The target is a DUF5615 domain-containing protein from Clostridia; the sequence shown may be one domain of it.

Target sequence: MNFVADESVDRDIVIAIRSSGHMVTYVAEMEPGITDEVVLNLANKLQAVLITSDKDFGEIVFRQGRVAAGVVLVRLMALSQETKARLVAGELNKHLDELRGAFSVITRNRLRIRKMR

Starting binder, an 82-residue minibinder: MTDSEIAQELLDSFRKKYEEAKKISKEDLEIARDMFKELRKIADERMDYFPEKGTDEQYDKFEDVDWLAMDGLFDVEYELAQ

Folding the sequences together gives this model.
């Protein structure tokens, strides 16, 4: 599956998702100064699910329907990078068929899913 | 009563009021929106705190409040856009 991860997503999370066999375009590996608009346009061009750890950004993007393939919000505060990476990769792989067109939130306990519209 | 139980009771009260309000007026929908926003602010602050010092049960309660209030906000904002 194709993902776009914005700069708020920890690198270890991106590495774990890639190791699961997914394509991840990671904004932190791109030129400095990439705007949110460029990130959103890129996600749609690639038909990629947006991954972000910025809850306000993730919710606005979903509410406005800016990324057709869906949004994943990561809410894993106060956990080690290794634990976060394992949880995110595990939850994404477990629910892979449900992510398209949805707003999904990964917390310490579970993945929650709401469809667009 | 714990903070998470208080937050859940407030959420239940606001969701009941929201269901009644969506039958009534745009002004009541705006009130429900503001109430859900306040509940989310409370839940967000507690979730950020509890991974360090709270219990798993407290975290789970606030996570449920946060999700249900967010879900309610999406519904209210959809209705307001109609």
């Amino acid at each position: 599956m194709n993902f776009v991860a914005d700069e708020s997503v920890d690198r270890d999370i991106v590495i774990a998702i890639r190791s699961s066999g997914h394509m991840v375009t990671y904004v932190a590996e791109m030129e400095p100064g990439i705007t949110d608009e460029v990130v959103l346009n890129l996600a749609n061009k690639l038909q990629a699910v947006l991954i972000t750890s910025d809850k306000d950004f993730g919710e606005i993007v979903f509410r406005q329907g800016r990324v057709a393939a869906g949004v994943v919000l990561v809410r894993l505060m106060a956990l080690s990078q290794e634990t976060k990476a394992r949880l995110v990769a595990g939850e994404l792989n477990k629910h892979l068929d449900e992510l398209r067109g949805a707003f999904s939130v990964i917390t310490r306990n579970r993945l929650r899913i709401r469809k667009m519209r | 009563m714990t903070d998470s139980e208080i937050a859940q009771e407030l959420l239940d009260s606001f969701r009941k009021k929201y269901e009644e309000a969506k039958k009534i007026s745009k002004e009541d929908l705006e009130i429900a929106r503001d109430m859900f926003k306040e509940l989310r602010k409370i839940a967000d602050e507690r979730m950020d705190y509890f991974p360090e010092k709270g219990t798993d049960e407290q975290y789970d309660k606030f996570e449920d409040v946060d999700w249900l209030a967010m879900d309610g906000l999406f519904d209210v904002e959809y209705e307001l856009a109609q």

All structures here are models, and every effect of a mutation is judged from computed interface scores, not from an experiment.

## Step 1: D56W/D60N

The incumbent is the starting design. Both mutations fall in the binder's helix 3. D56 forms a salt bridge with the target's R108, while D60 hydrogen-bonds to the target's N109 and forms a salt bridge with its R110. W56 brings a large aromatic ring, and N60 keeps a polar side chain but gives up the charge.

The pair is predicted to be harmless, no better and no worse than the incumbent, which stays. In the model, W56 packs against the target's A78 and R108, and N60 keeps the hydrogen bond to N109. The binder's D64 picks up a salt bridge with R110, which may help make up for the lost charges.

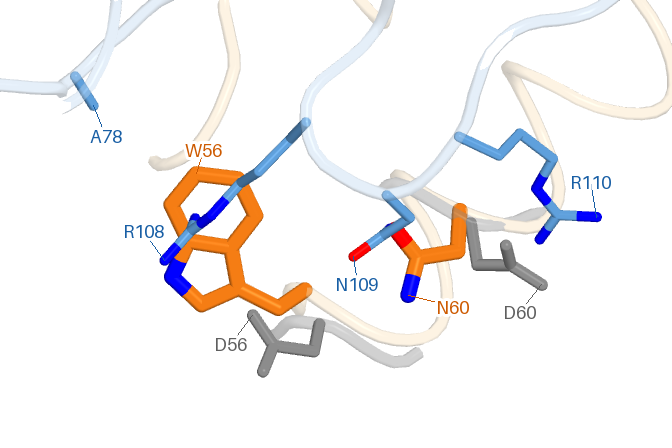
Close-up of D56W and D60N, with the old side chains in gray, the new ones in orange, and the target's A78, R108, N109 and R110 in blue. Throughout, dashed lines are the polar contacts of just the one model drawn; the text counts only contacts that most of the models share.

## Step 2: D44E/P51Q

Both positions are in the binder's helix 2. D44 packs on the target's K55 and forms a salt bridge with its R75; P51 packs on the target's A78. D44E keeps the negative charge on a longer side chain, and P51Q swaps a compact nonpolar residue for a polar one.

The predicted binding hardly moves, so the incumbent is kept. E44 now pairs with the target's K55 instead of R75, and Q51 makes only glancing contact with the target's M77. Retaining the acid at position 44 probably helps keep the change neutral, since it still finds a positive partner.

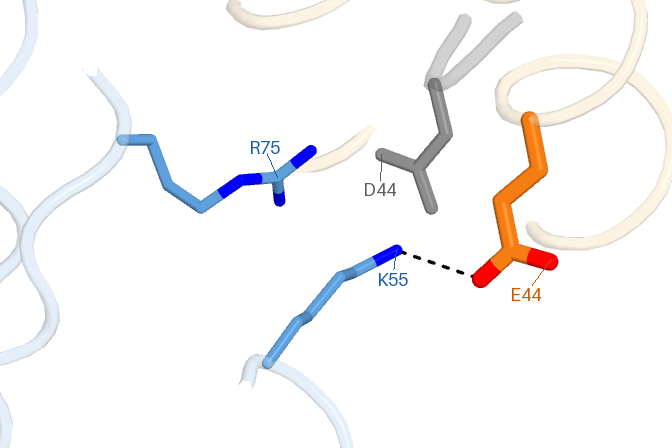
Close-up of D44E beside the target's K55 and R75.

## Step 3: P51M

This mutation changes position 51 alone, again starting from P51 and its contact with the target's A78. Methionine is longer and more flexible than proline, and also nonpolar.

P51M is predicted to be neither helpful nor harmful, and the incumbent stands. M51 reaches the target's M77 rather than A78. Around it, the binder's D48 loses its salt bridge with the target's R75, while D64 gains one with R110. One nonpolar contact replaces another, which fits the flat result.

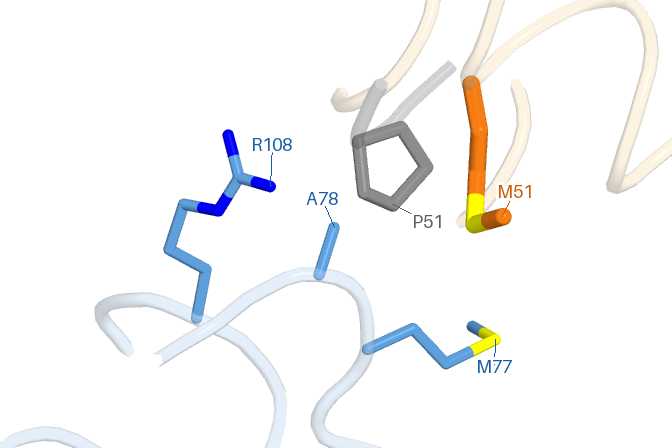
Close-up of P51M with the target's M77, A78 and R108.

## Step 4: D48Y/W67D

D48, in helix 2, forms a salt bridge with the target's R75. W67, in helix 3, packs across the target's V105, R112, I113 and R114. The mutations put an aromatic ring at the first position and a small acid at the second.

The double mutant is a poorer predicted binder, and the incumbent remains. Y48 packs on the target's M77, while D67 touches only R112. The likely cost is the broad aromatic surface lost at position 67, but because the mutations came together, the blame can't be divided between them.

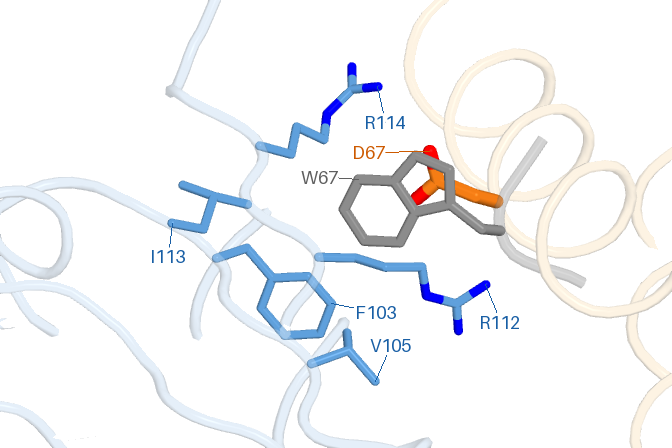
Close-up of W67D with the target's F103, V105, R112, I113 and R114.

## Step 5: Y59K

Y59, in helix 3, packs on the target's R108 and N109. Lysine replaces its aromatic ring with a flexible, positively charged chain.

The computed effect is neutral, and the incumbent is unchanged. That is not what the local contacts would suggest: K59 sits near the target's R108, a like charge, and the binder's D56 loses its salt bridge with that same arginine. Elsewhere, D64 gains a salt bridge with the target's R110 and E63 a hydrogen bond to T107, which may offset the loss.

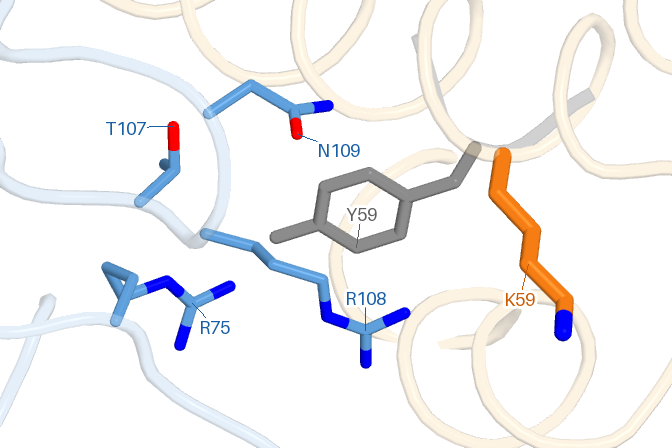
Close-up of Y59K with the target's R75, T107, R108 and N109.

## Step 6: F74W

F74 lies toward the end of helix 3, where it packs on the target's F62, R63, F103 and R114. Tryptophan keeps the aromatic character and adds size.

F74W is predicted to stabilize the complex, and the design carrying it becomes the new incumbent. W74 holds all four of the earlier contacts and also packs on the target's E59. The larger aromatic surface is the likely reason.

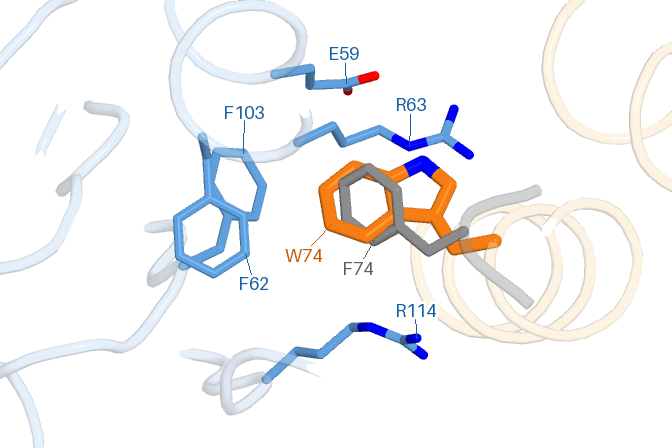
Close-up of F74W with the target's E59, F62, R63, F103 and R114.

## Step 7: W67Q/W74E

This step alters two tryptophans of helix 3. W67 packs on the target's V105, R112, I113 and R114; W74 packs on its E59, F62, R63, F103 and R114. One becomes a polar glutamine, the other a charged glutamate.

The pair is predicted to be severely harmful, and the incumbent holds. The model no longer settles on a believable way for the two proteins to dock, so there are no new contacts to interpret. Losing two large aromatic surfaces at once plausibly explains this, though the step can't show how much each one matters.

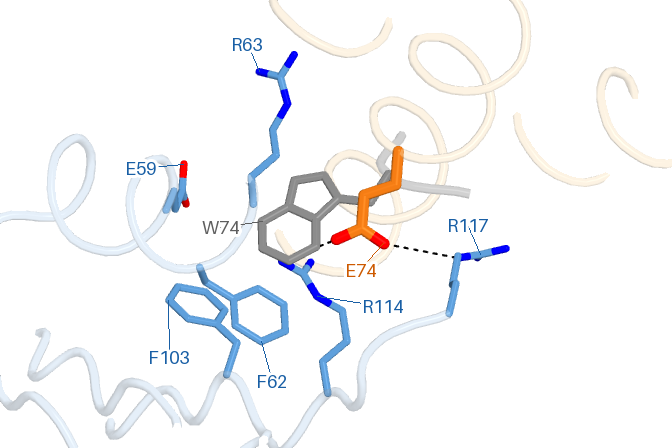
Close-up of W74E with the target's E59, F62, R63, F103, R114 and R117.

## Step 8: W67L

Here W67 changes alone, from the same packing against the target's V105, R112, I113 and R114. Leucine is still nonpolar, but smaller and not aromatic.

W67L is predicted to destabilize the complex, so the incumbent stays. L67 keeps its contacts with V105 and R112 but loses those with I113 and R114. The binder's E63 and D64 also lose their salt bridges with R112. Being nonpolar is apparently not enough here; leucine probably covers too little surface.

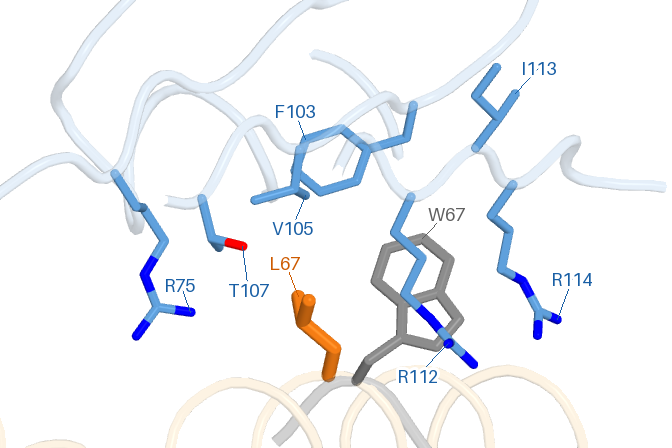
Close-up of W67L with the target's R75, F103, V105, T107, R112, I113 and R114.

## Step 9: F50V

F50, in helix 2, packs on the target's R108. Valine is nonpolar too, but much smaller.

The mutation is predicted to be harmless, and the incumbent is retained. V50 makes no steady contact with the target. Since the contact disappears without a predicted penalty, F50 probably contributes little to this interface.

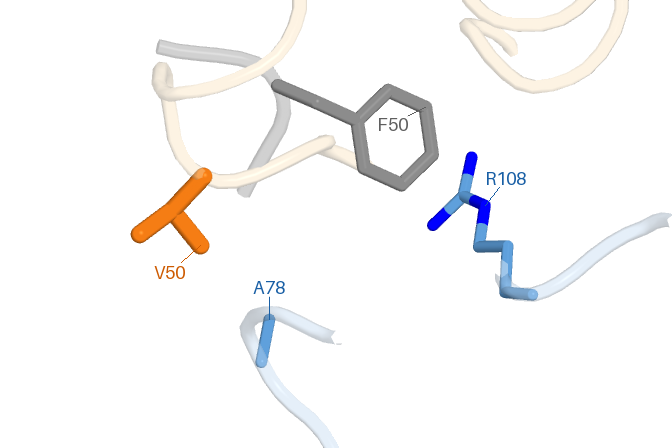
Close-up of F50V with the target's A78 and R108.

## Step 10: E77H

E77 sits near the end of helix 3 and forms a salt bridge with the target's R63. Histidine is a ring-bearing side chain that is mostly uncharged at neutral pH.

The mutant is a poorer predicted binder than the incumbent, which carries on. H77 still packs on R63, but the salt bridge is gone. The lost attraction between opposite charges is the likely cause.

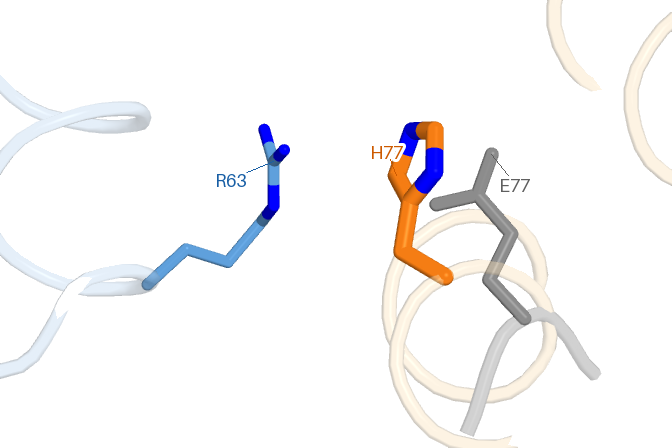
Close-up of E77H with the target's R63.

## Step 11: W74Y

W74 packs on the target's E59, F62, R63, F103 and R114. Tyrosine is also aromatic, but smaller, and it carries a hydroxyl group.

W74Y is predicted to be harmful, and the incumbent stays in place. Y74 packs on the target's F62, R114 and R117, and its side chain hydrogen-bonds to the backbone of R117. It no longer reaches E59, R63 or F103. The new hydrogen bond apparently doesn't repay the lost aromatic surface.

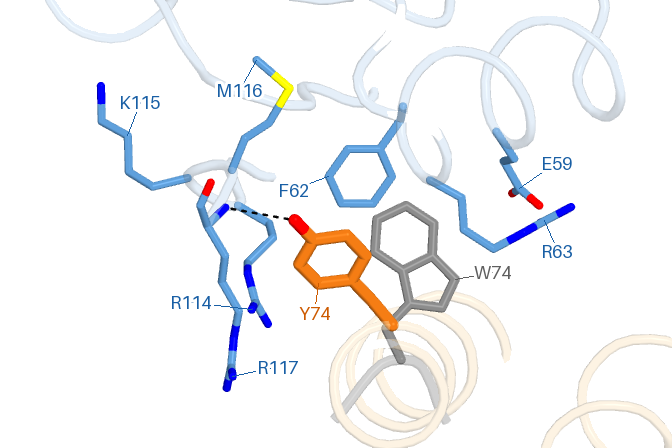
Close-up of W74Y with the target's E59, F62, R63, R114, K115, M116 and R117.

## Step 12: P51W

Position 51 in helix 2 changes once more from proline, which touches the target's A78, this time to the bulkiest of the natural side chains.

The prediction is level with the incumbent, which isn't replaced. W51 packs on the target's M77. Nearby, the binder's E63 trades its contacts with T107 and R112 for a salt bridge with R75, and Y59 gains a hydrogen bond to R75. These gains and losses may roughly cancel.

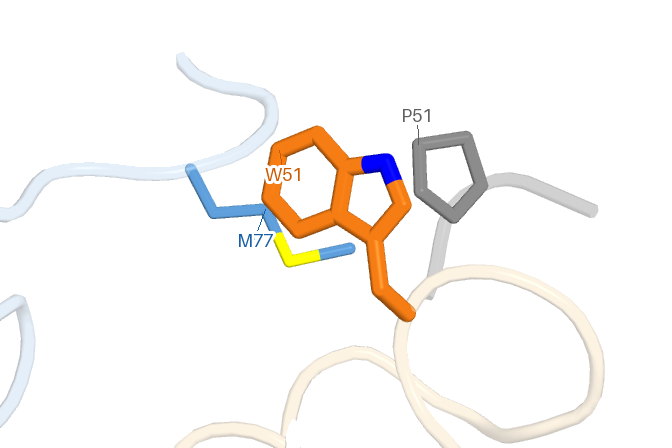
Close-up of P51W with the target's M77, the old binder laid onto the new pose.

## Step 13: M47D/Y78E

M47, in helix 2, packs on the target's R75. Y78, near the end of helix 3, only grazes the target's R117. Both mutations install an acid.

The double mutant is a far better predicted binder and becomes the incumbent. D47 forms a salt bridge with R75, and E78 forms one with R114. Placing negative charges beside arginines is the likely source of the gain, though the step doesn't reveal which mutation contributes more, or whether both do.

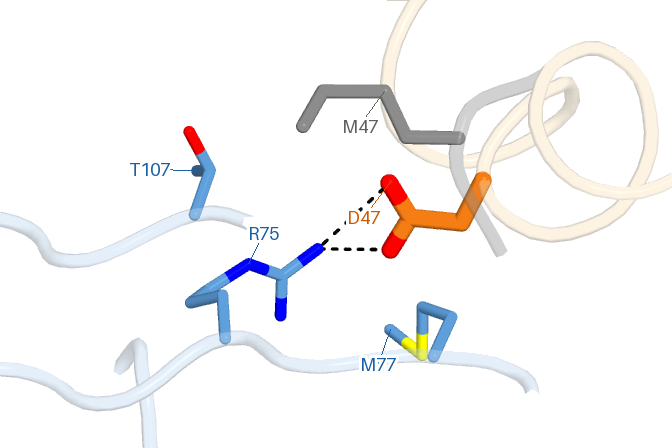
Close-up of M47D with the target's R75, M77 and T107.

## Step 14: D75W

D75, in helix 3, forms salt bridges with the target's R114 and R117. Tryptophan exchanges that charge for a large aromatic ring.

D75W is predicted to destabilize the complex, leaving the incumbent as it was. W75 makes only slight contact with R114, and both salt bridges vanish. The lost charge pairing is the simplest explanation: a big ring is of little use where it finds nothing to pack against.

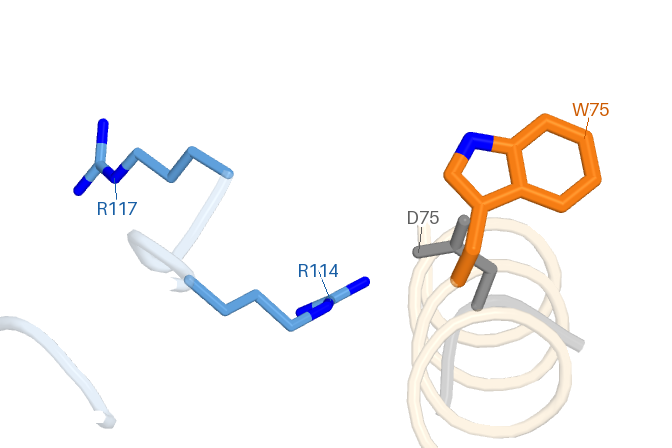
Close-up of D75W with the target's R114 and R117.

## Step 15: A43L

A43 is in helix 2 and has no steady contact with the target. Leucine adds nonpolar bulk.

A43L is predicted to be helpful, and its design takes over as the incumbent. The contacts don't explain why: L43 doesn't touch the target either, and the binder's E63 even loses a hydrogen bond to T107 and a salt bridge with R112.

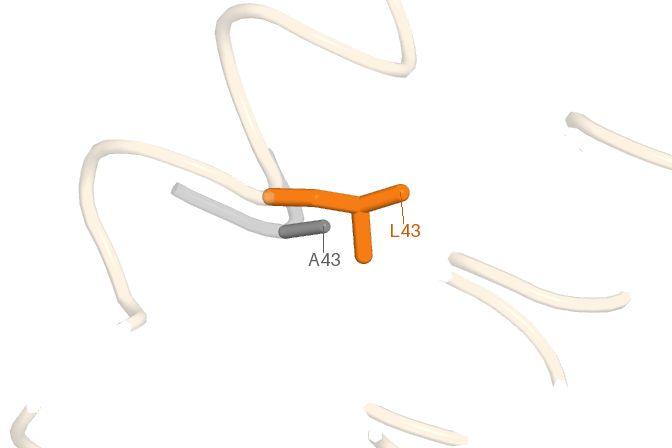
Close-up of A43L, where no target residue is close enough to be drawn.

## Step 16: W67M

W67 still packs on the target's V105, R112, I113 and R114. Methionine offers a long, flexible, nonpolar chain in place of the ring system.

The mutation is predicted to be strongly harmful, and the incumbent survives. M67 touches V105 and R112 but not I113 or R114. The binder's D60 also loses its salt bridge with R110, and D71 its backbone hydrogen bond to R114. As with leucine, the likely problem is the missing aromatic surface.

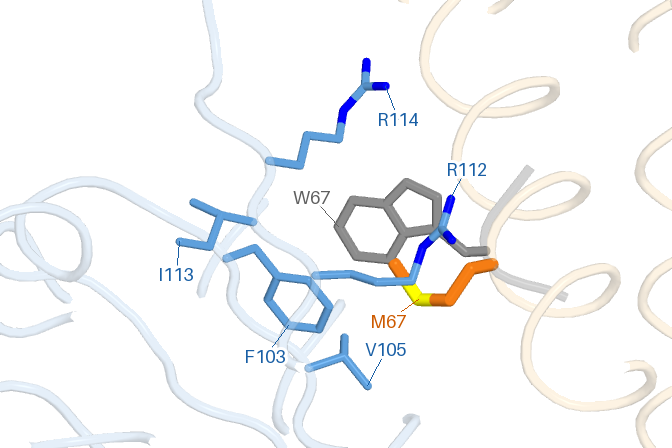
Close-up of W67M with the target's F103, V105, R112, I113 and R114.

## Step 17: R40P

R40, in helix 2, forms a salt bridge with the target's E59, although it also sits near the like-charged K55. Proline removes the charge and fits poorly within a helix.

R40P is predicted to destabilize the complex by a wide margin, so the incumbent is kept. P40 has no steady contact with the target, and the binder's D44 and D47, in the same helix, lose their salt bridges with K55 and R75. A disturbed helix would fit this wider loss.

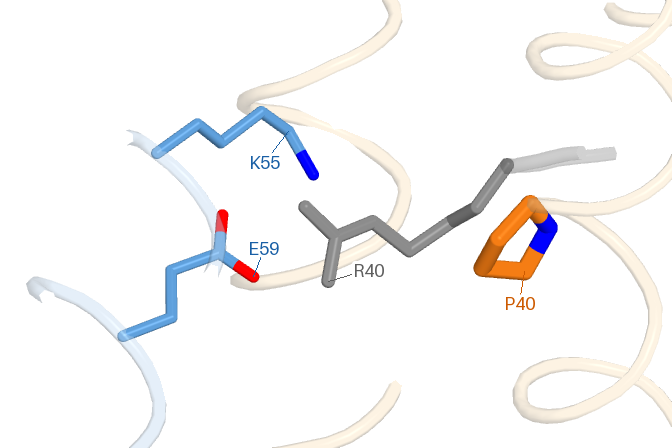
Close-up of R40P with the target's K55 and E59.

## Step 18: M70R

M70, in helix 3, packs on the target's F103. Arginine is longer and positively charged.

M70R is predicted to be neutral, and the incumbent stays. R70 still packs on F103, and it adds packing and a salt bridge with the target's E59, but it also lies near the like-charged K55. Attraction and repulsion may balance out.

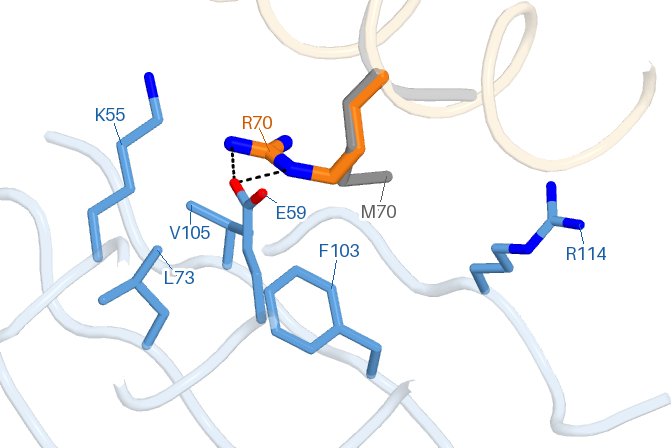
Close-up of M70R with the target's K55, E59, L73, F103, V105 and R114.

## The final design

The best design overall is the one from step 15. It carries A43L, M47D, F74W and Y78E, and is a far better predicted binder than the starting design.

Final binder: MTDSEIAQELLDSFRKKYEEAKKISKEDLEIARDMFKELRKILDERDDYFPEKGTDEQYDKFEDVDWLAMDGLWDVEEELAQ

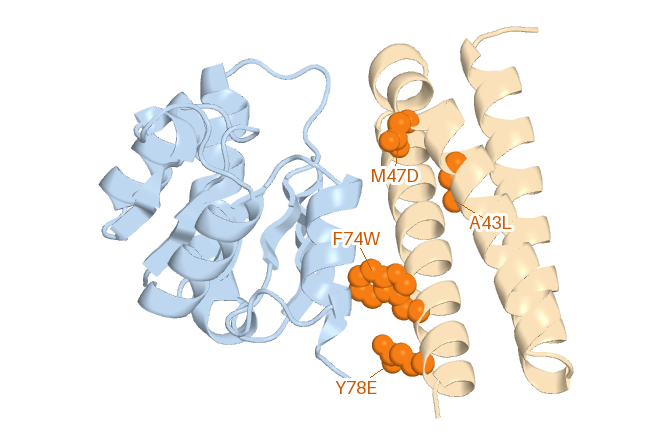
The whole final complex, with the target in pale blue, the binder in pale orange, and the side chains that differ from the start as orange spheres.

## What this target wants from a binder

The predictions favor two large aromatic anchors on helix 3. At position 67, tryptophan spans the target's V105, R112, I113 and R114. Leucine and methionine are each predicted to be worse there, and aspartate and glutamine appear only in double mutants that also do worse. At position 74, tryptophan is preferred to both phenylalanine and tyrosine, so size seems to matter as well as aromaticity. Glutamate was tried there only alongside W67Q.

Around these anchors, the predictions favor acids facing the target's many arginines. D75 pairs with R114 and R117, and E77 with R63; replacing either with a residue that loses the salt bridge is predicted to hurt. D47 and E78, facing R75 and R114, arrive together with a large predicted gain that can't be divided between them. Not every acid is equally critical: D56W/D60N is neutral, and position 44 tolerates a change from one acid to another.

Several positions look permissive. Position 51 accepts glutamine (tested with D44E), methionine and tryptophan, while F50V, Y59K and M70R are also neutral. These are places to adjust other properties, not obvious sources of affinity. The gain from A43L is a reminder that a residue away from the interface can matter in the predictions for reasons the contacts don't show.

What to avoid, on this evidence, is shrinking the tryptophans at 67 and 74, trading the acids at 75 and 77 for side chains that can't form their salt bridges, and putting proline at position 40. There, the loss of the pairing with the target's E59 and the strain on the helix can't be separated.